# Designing an antibody Fv against an ArsR family transcriptional regulator from Thermoprotei

Target (residues named without a prefix): MSVLLTSRGRYKILKVIYDYGEVNISRIARETGLNYSYVRKYLNELKSAGIVNERIFGRAKMYSINYTSSKALLVRDLLKVLDEVES

Starting Fv (heavy chain H: and light chain L:, each numbered sequentially): VH: EVQLQQSGAELVKPGASVKLSCTASGFTLSIHGIHWVKQRPEKGLEWIGRINLYNDNTKYDPKFQDKATITADTSSNTAYLQLSSLTSEDTAVYYCAGTEAETMRYWGQGTTLTVSS VL: DIQMTQSPASLSASVGETVTITCRASGNIYGYLAWYQQKQGKSPQLLVYNADTLADGVPSRFSGSGSGTQYSLKINSLQPEDFGSYYCQHDSPSSATFGGGTKLEIK

Predicted complex (target, then binder):
Amino acid sequence: MSVLLTSRGRYKILKVIYDYGEVNISRIARETGLNYSYVRKYLNELKSAGIVNERIFGRAKMYSINYTSSKALLVRDLLKVLDEVES
Amino acid sequence: EVQLQQSGAELVKPGASVKLSCTASGFTLSIHGIHWVKQRPEKGLEWIGRINLYNDNTKYDPKFQDKATITADTSSNTAYLQLSSLTSEDTAVYYCAGTEAETMRYWGQGTTLTVSS
Amino acid sequence: DIQMTQSPASLSASVGETVTITCRASGNIYGYLAWYQQKQGKSPQLLVYNADTLADGVPSRFSGSGSGTQYSLKINSLQPEDFGSYYCQHDSPSSATFGGGTKLEIK
Repeated sequence: MSVLLTSRGRYKILKVIYDYGEVNISRIARETGLNYSYVRKYLNELKSAGIVNERIFGRAKMYSINYTSSKALLVRDLLKVLDEVES
Repeated sequence: EVQLQQSGAELVKPGASVKLSCTASGFTLSIHGIHWVKQRPEKGLEWIGRINLYNDNTKYDPKFQDKATITADTSSNTAYLQLSSLTSEDTAVYYCAGTEAETMRYWGQGTTLTVSS
Repeated sequence: DIQMTQSPASLSASVGETVTITCRASGNIYGYLAWYQQKQGKSPQLLVYNADTLADGVPSRFSGSGSGTQYSLKINSLQPEDFGSYYCQHDSPSSATFGGGTKLEIK
């Protein structure tokens, strides 16, 4: 869990996916203000860990939380708690 | 095929509250959000807000922040729009729309709300 | 939040004509713009997303274009079924704003 949320950048990427539901990588980079290569690298890590799903829609790669994964459910619940604290 | 079925027409008095529903059916694995849209007679479309069915994350247009409450029941794939302190300005057709790949692709049939004394 | 200004508000045209509807955003929306058609008494239907991509089943006589703050929908060779209302919309989960609409009527 801590590896997934050890930096502000990693948190920002997860937060955008959580807020949008399903979102393409270019939009994640734009909304987070993060370097595209950094975003792509972390999204690949999240996909390999089963935290996010990747699918092709037209020519875009779309990312969403993998709600069938227990690890992803923990991430969702943590993000929900962090939203409540930061209100 | 994804379908959104909305609850039936409502006739209510000023000052009351109403709760409208929108149920998604069919193959819905790619639907991540339900939006609510208002259309007054002979007027355009106004976005009210949306909810993510999987995490209950909600967003509202600021002008509806104090008027509308959007909730969901994931066990029934149903989103709700509650409108409070109704006035004649709330008389409208209310649509729900399901988002796939960032866009409102699936629309319900609309629910007519009439606020009349 | 982003405001969408759509023009014209109404338009009369004959079958076979070509028409263009425009939409201006108050700030850069990066091509995250959709167009919807609404026939009288019916729900809106998606025509175009991502500014220029036709939704499934939409005839090729429809085309979308634009970038930044300026977008347009072009309908070539109008058919009887094309008359109705058209709306642009900024595709955003936090601020999904519609344009004011264009009523396209038969001349």

All structures and effects described here are unverified predictions from a structural model.

## Variant 1

What does serine in place of H:His32, in CDR-H1, do to the starting design?

Result: Predicted binding is essentially unchanged. Histidine rests against Gly21 and Glu22 in a target loop, while the smaller serine reaches only Gly21. Small gains elsewhere may offset the loss. The starting design remains the template, the best design so far.

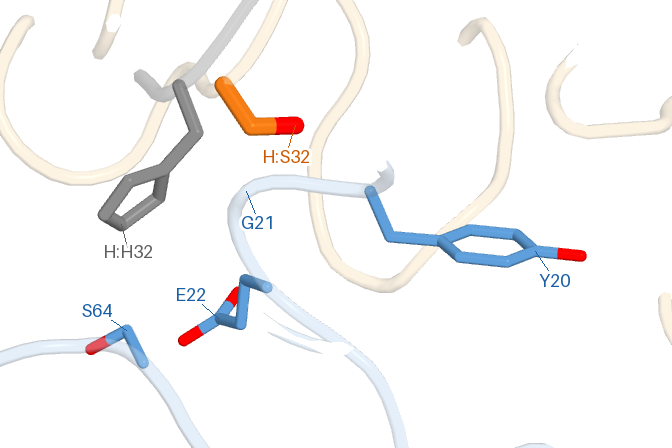
Serine in place of H:His32 near Gly21 and Glu22, with the old side chain gray, the new one orange and target residues blue. Dashes in these pictures mark polar contacts in a single prediction; a bond that most other predictions lack is treated as absent in the text.

## Variant 2

What follows from combining arginine in place of H:Ser30 (CDR-H1), glutamine in place of L:Thr53 (CDR-L2), asparagine in place of L:Asp91 and arginine in place of L:Pro93 (both CDR-L3)?

Result: Predicted affinity rises, and all four swaps enter the template. Proline touched only Tyr20. L:Arg93 also lies against Val16 and forms salt bridges with Asp19 and Glu31, acidic residues on the target's helices. L:Asn91 keeps the backbone hydrogen bond to Arg27, L:Gln53 grazes Arg59, and H:Arg30 sits near the like-charged Arg55. The salt bridges are a plausible source of the gain, though this variant cannot separate the swaps.

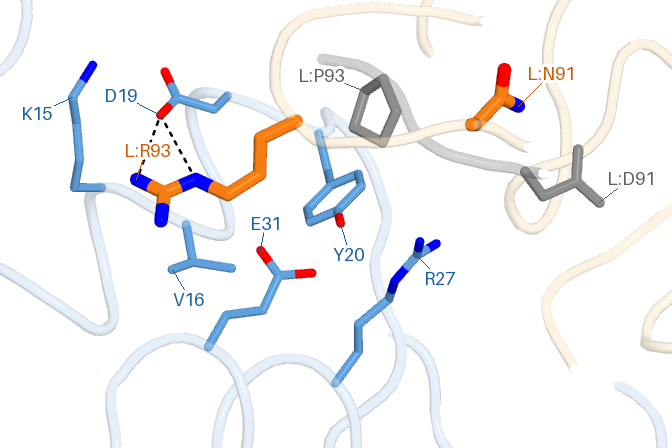
Arginine in place of L:Pro93 and asparagine in place of L:Asp91, with Asp19, Tyr20, Arg27 and Glu31.

## Variant 3

How does the template respond to phenylalanine in place of H:Tyr54, serine in place of H:Asn55 (both CDR-H2) and histidine in place of H:Arg105 (CDR-H3)?

Result: Predicted binding is improved, and all three are carried forward. Phenylalanine preserves the contact with Tyr67 and the backbone hydrogen bond to Arg76, so the hydroxyl seems dispensable. Serine gives up asparagine's hydrogen bonds but still nestles against Tyr18 and Arg76, while neighboring H:Asn52 and H:Asn57 gain bonds to the target backbone. H:His105 meets Phe57, where arginine had no lasting contact. No single swap can be credited.

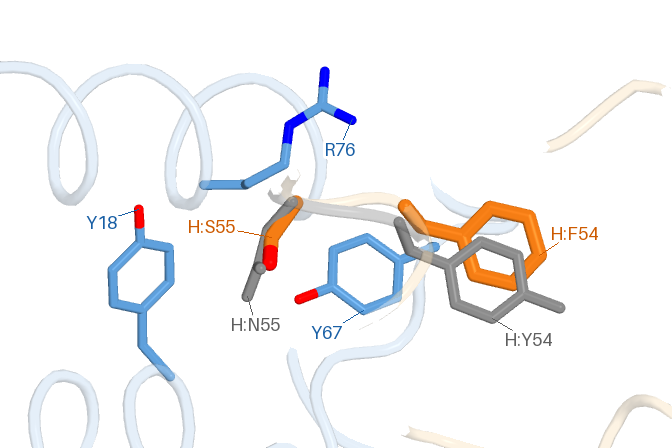
Serine in place of H:Asn55 and phenylalanine in place of H:Tyr54, with Tyr18, Tyr67 and Arg76.

## Variant 4

What happens with leucine in place of H:Phe54, threonine in place of H:Ser55, asparagine in place of L:Gln53 and glycine in place of L:Arg93?

Result: Predicted affinity falls sharply, so the template stays. Glycine makes a backbone hydrogen bond to Tyr20 but has no side chain to pair with Asp19 and Glu31. Both heavy-chain swaps lose contact with Arg76, while L:Asn53 skims Arg59 much as before. Either the light-chain or the heavy-chain losses could contribute.

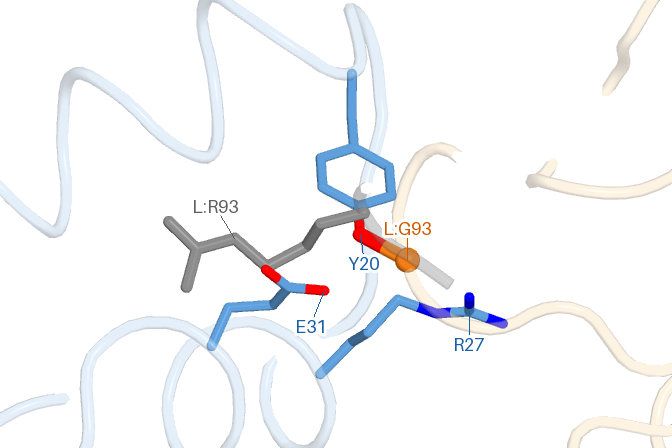
Glycine in place of L:Arg93, with Tyr20, Arg27 and Glu31 and the old binder laid onto the new pose.

## Variant 5

What is the effect of leucine in place of H:Glu100, in CDR-H3?

Result: Predicted binding is about the same, and the swap is not kept. Leucine loses the salt bridge to Arg55 but still leans on Phe57 in the target's strands. The bridge may be worth little, or a nonpolar side chain beside the ring may compensate.

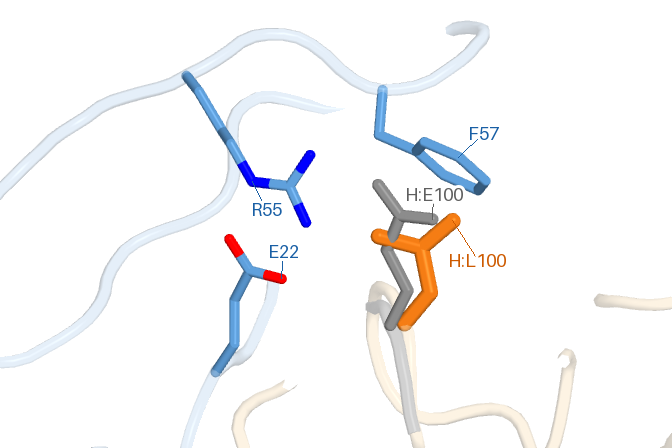
Leucine in place of H:Glu100, with Arg55 and Phe57.

## Variant 6

How does the design fare with tyrosine in place of H:Glu102, serine in place of H:His105 and tyrosine in place of L:Asn91?

Result: This variant is expected to be a much weaker binder and is set aside. In CDR-H3, H:Tyr102 spreads over Tyr20, Val23, Arg27 and Met62 and hydrogen-bonds to Asn24, but it cannot replace glutamate's salt bridge to Arg27. H:Ser105 loses Phe57, while L:Tyr91 retains the backbone bond. Lost charge pairing or crowding by the new rings may be responsible.

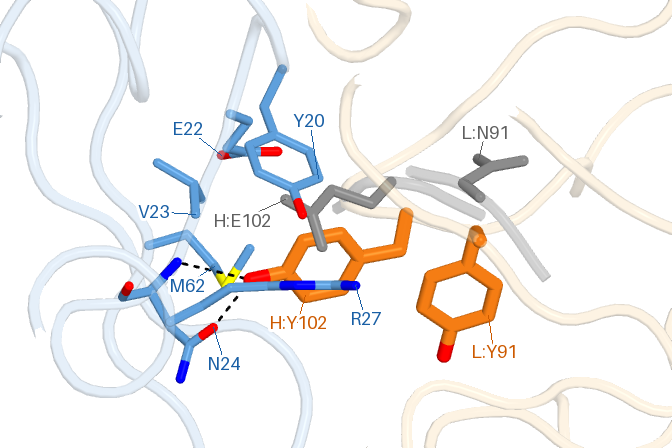
Tyrosines in place of H:Glu102 and L:Asn91, with Tyr20, Val23, Asn24, Arg27 and Met62.

## Variant 7

What comes of arginine in place of H:Asn57 (CDR-H2), valine in place of L:Asn91 and asparagine in place of L:Arg93?

Result: Predicted binding is reduced, and the template stands. H:Arg57 forms salt bridges with Asp19 and Asp83, but leaves Tyr18 and approaches the positive Lys15. L:Asn93 holds only Tyr20, and L:Val91 keeps the backbone bond to Arg27. The new bridges apparently do not make up for what is lost.

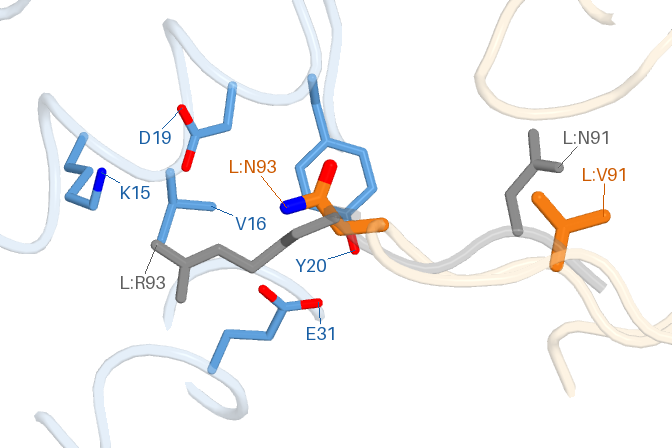
Asparagine in place of L:Arg93 and valine in place of L:Asn91, with Asp19, Tyr20 and Glu31.

## Variant 8

What does tyrosine in place of L:Arg93 do on its own?

Result: Predicted affinity falls, so arginine stays. The ring covers Asp19 and Tyr20 but forms no salt bridges and misses Val16 and Glu31. This isolated swap suggests that the site needs arginine's charge and reach more than bulk, consistent with variants 4 and 7.

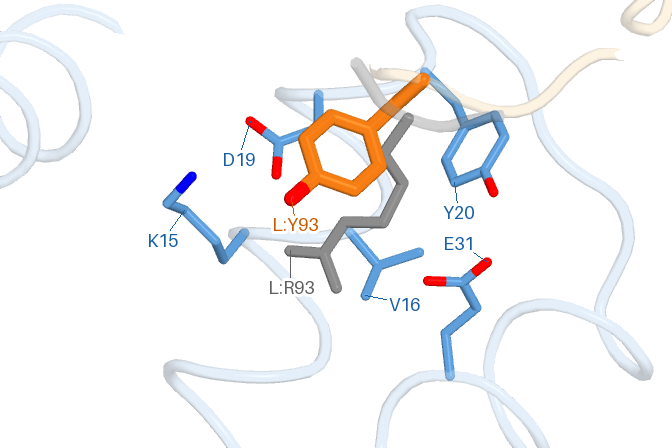
Tyrosine in place of L:Arg93, with Val16, Asp19, Tyr20 and Glu31.

## Variant 9

How does leucine in place of H:Gly33, in CDR-H1, affect the design?

Result: It is expected to be a stronger binder and becomes the template. Glycine made no lasting contact, whereas leucine settles against Tyr20. Covering that aromatic side chain with a nonpolar group probably outweighs the hydrogen bonds that H:Asn52 loses to the target backbone.

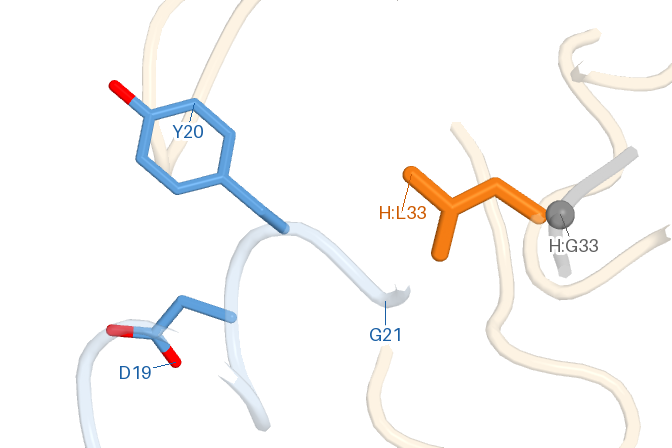
Leucine in place of H:Gly33, with Asp19, Tyr20 and Gly21.

## Variant 10

What happens with aspartate in place of H:Asn57?

Result: Predicted binding is improved, and the swap is kept. Its own contacts do not explain this: aspartate stays against Tyr18, but loses a hydrogen bond to Asp83 and brings negative charge near Asp19 and Asp83. The benefit may be indirect, since H:His32 now bonds to the Gly21 backbone and touches Tyr67, and H:Asn52 hydrogen-bonds to Tyr67.

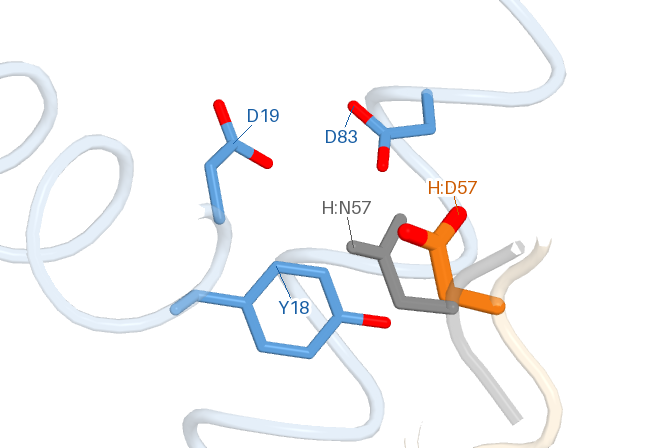
Aspartate in place of H:Asn57, with Tyr18, Asp19 and Asp83.

## Variant 11

What is the effect of threonine in place of L:Ser92, in CDR-L3?

Result: Predicted binding is practically unchanged, and serine stays. Both residues only brush Tyr20 and Arg27, so the added methyl group seems to find little to engage.

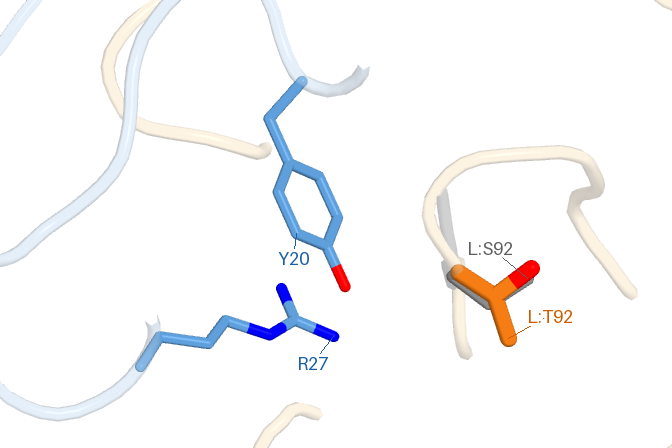
Threonine in place of L:Ser92, with Tyr20 and Arg27.

## Variant 12

What follows from glycine in place of H:Leu33, now that H:Asp57 is present?

Result: Predicted affinity falls, so leucine is retained. This position no longer touches Tyr20, and the contacts that H:His32 and H:Asn52 gained in variant 10 disappear. Leucine is thus favored in both backgrounds, perhaps partly because it helps position its neighbors.

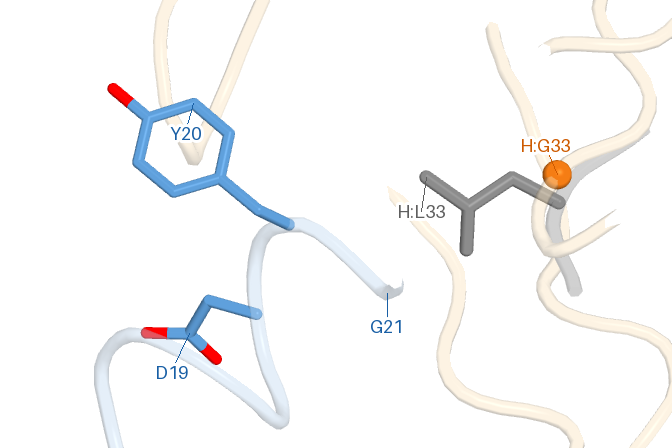
Glycine in place of H:Leu33, with Asp19, Tyr20 and Gly21.

## Variant 13

How does the template respond to serine in place of H:His32, methionine in place of H:Asp57 and aspartate in place of L:Tyr30 (CDR-L1)?

Result: A weaker binder is expected, and none of the swaps is kept. Serine loses the bond to Gly21 and only skims Gly21 and Tyr67. Methionine leaves Tyr18 for Lys80. L:Asp30 adds a salt bridge to the target's Arg30, which tyrosine simply lay against. Serine was neutral in variant 1, but histidine has since gained new partners, so any of the swaps could be responsible.

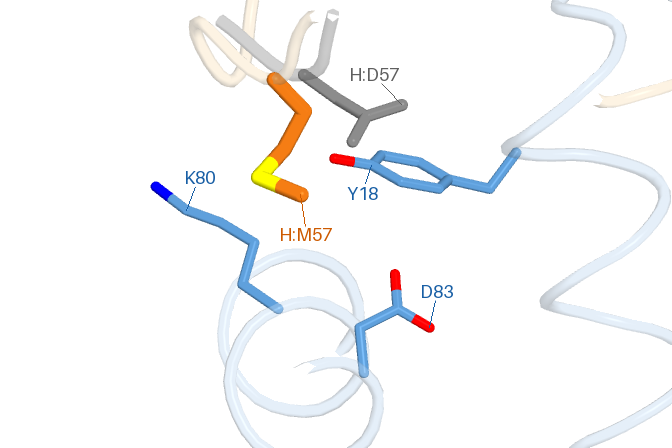
Methionine in place of H:Asp57, with Tyr18, Lys80 and Asp83.

## Variant 14

What does tryptophan in place of H:Asn52, in CDR-H2, do?

Result: Predicted binding is greatly reduced, and asparagine stays. Tryptophan presses against Tyr18 but gives up the hydrogen bond to Tyr67. H:Ser55 also loses Tyr18, and H:His32 loses its Gly21 bond and Tyr67 contact. The large ring probably displaces a closely fitted group of residues.

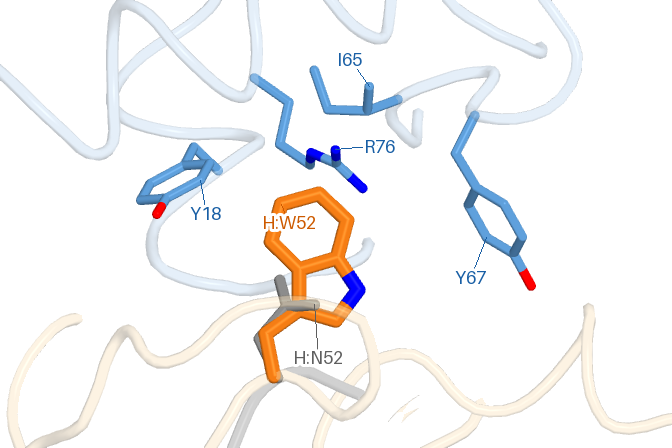
Tryptophan in place of H:Asn52, with Tyr18, Tyr67 and Arg76.

## Variant 15

What comes of tyrosine in place of H:His105?

Result: Predicted affinity holds about level, and the template is kept. Histidine has no persistent target contact in this template, and tyrosine only grazes Phe57, suggesting a peripheral position.

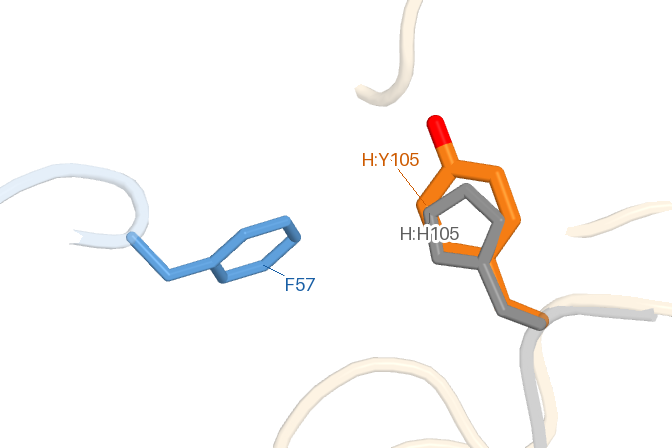
Tyrosine in place of H:His105, with Phe57.

## What this target wants

The best design is variant 10, which carries the swaps from variants 2, 3, 9 and 10. It is expected to be a much stronger binder than the starting Fv, and its interface is modelled with confidence.

Its sequence: VH: EVQLQQSGAELVKPGASVKLSCTASGFTLRIHLIHWVKQRPEKGLEWIGRINLFSDDTKYDPKFQDKATITADTSSNTAYLQLSSLTSEDTAVYYCAGTEAETMHYWGQGTTLTVSS VL: DIQMTQSPASLSASVGETVTITCRASGNIYGYLAWYQQKQGKSPQLLVYNADQLADGVPSRFSGSGSGTQYSLKINSLQPEDFGSYYCQHNSRSSATFGGGTKLEIK

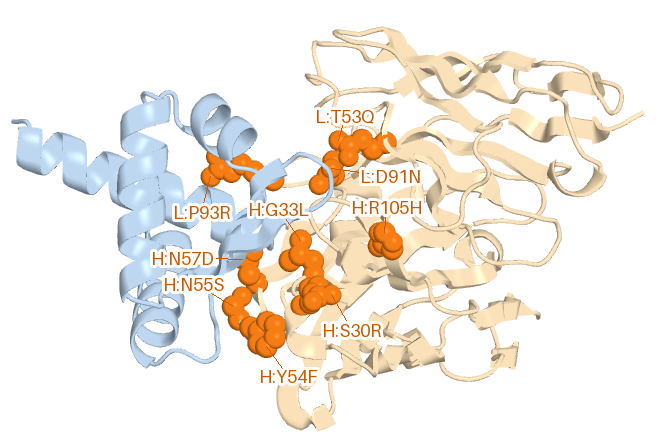
The final complex, with the target pale blue, the binder pale orange and side chains that differ from the start as orange spheres.

The predictions most clearly favor a long, positive side chain at L:93, where arginine pairs with Asp19 and Glu31, and a nonpolar one at H:33, where leucine covers Tyr20. They also favor compact polar residues in CDR-H2: asparagine at H:52 to bond with Tyr67, and aspartate at H:57 beside Tyr18, despite the nearby acids.

With less certainty, because the swaps came in groups, they favor glutamate at H:102 opposite Arg27, histidine at H:32 by Gly21, phenylalanine at H:54 against Tyr67 and serine at H:55. H:100 and H:105, near Phe57, and L:92 tolerate the single swaps tried, and L:91 keeps its backbone bond with every side chain tested.

The predictions argue against bulk at H:52, glycine at H:33 and uncharged replacements at L:93. They also caution against adding a ring or salt bridge at the expense of contacts that already fit together.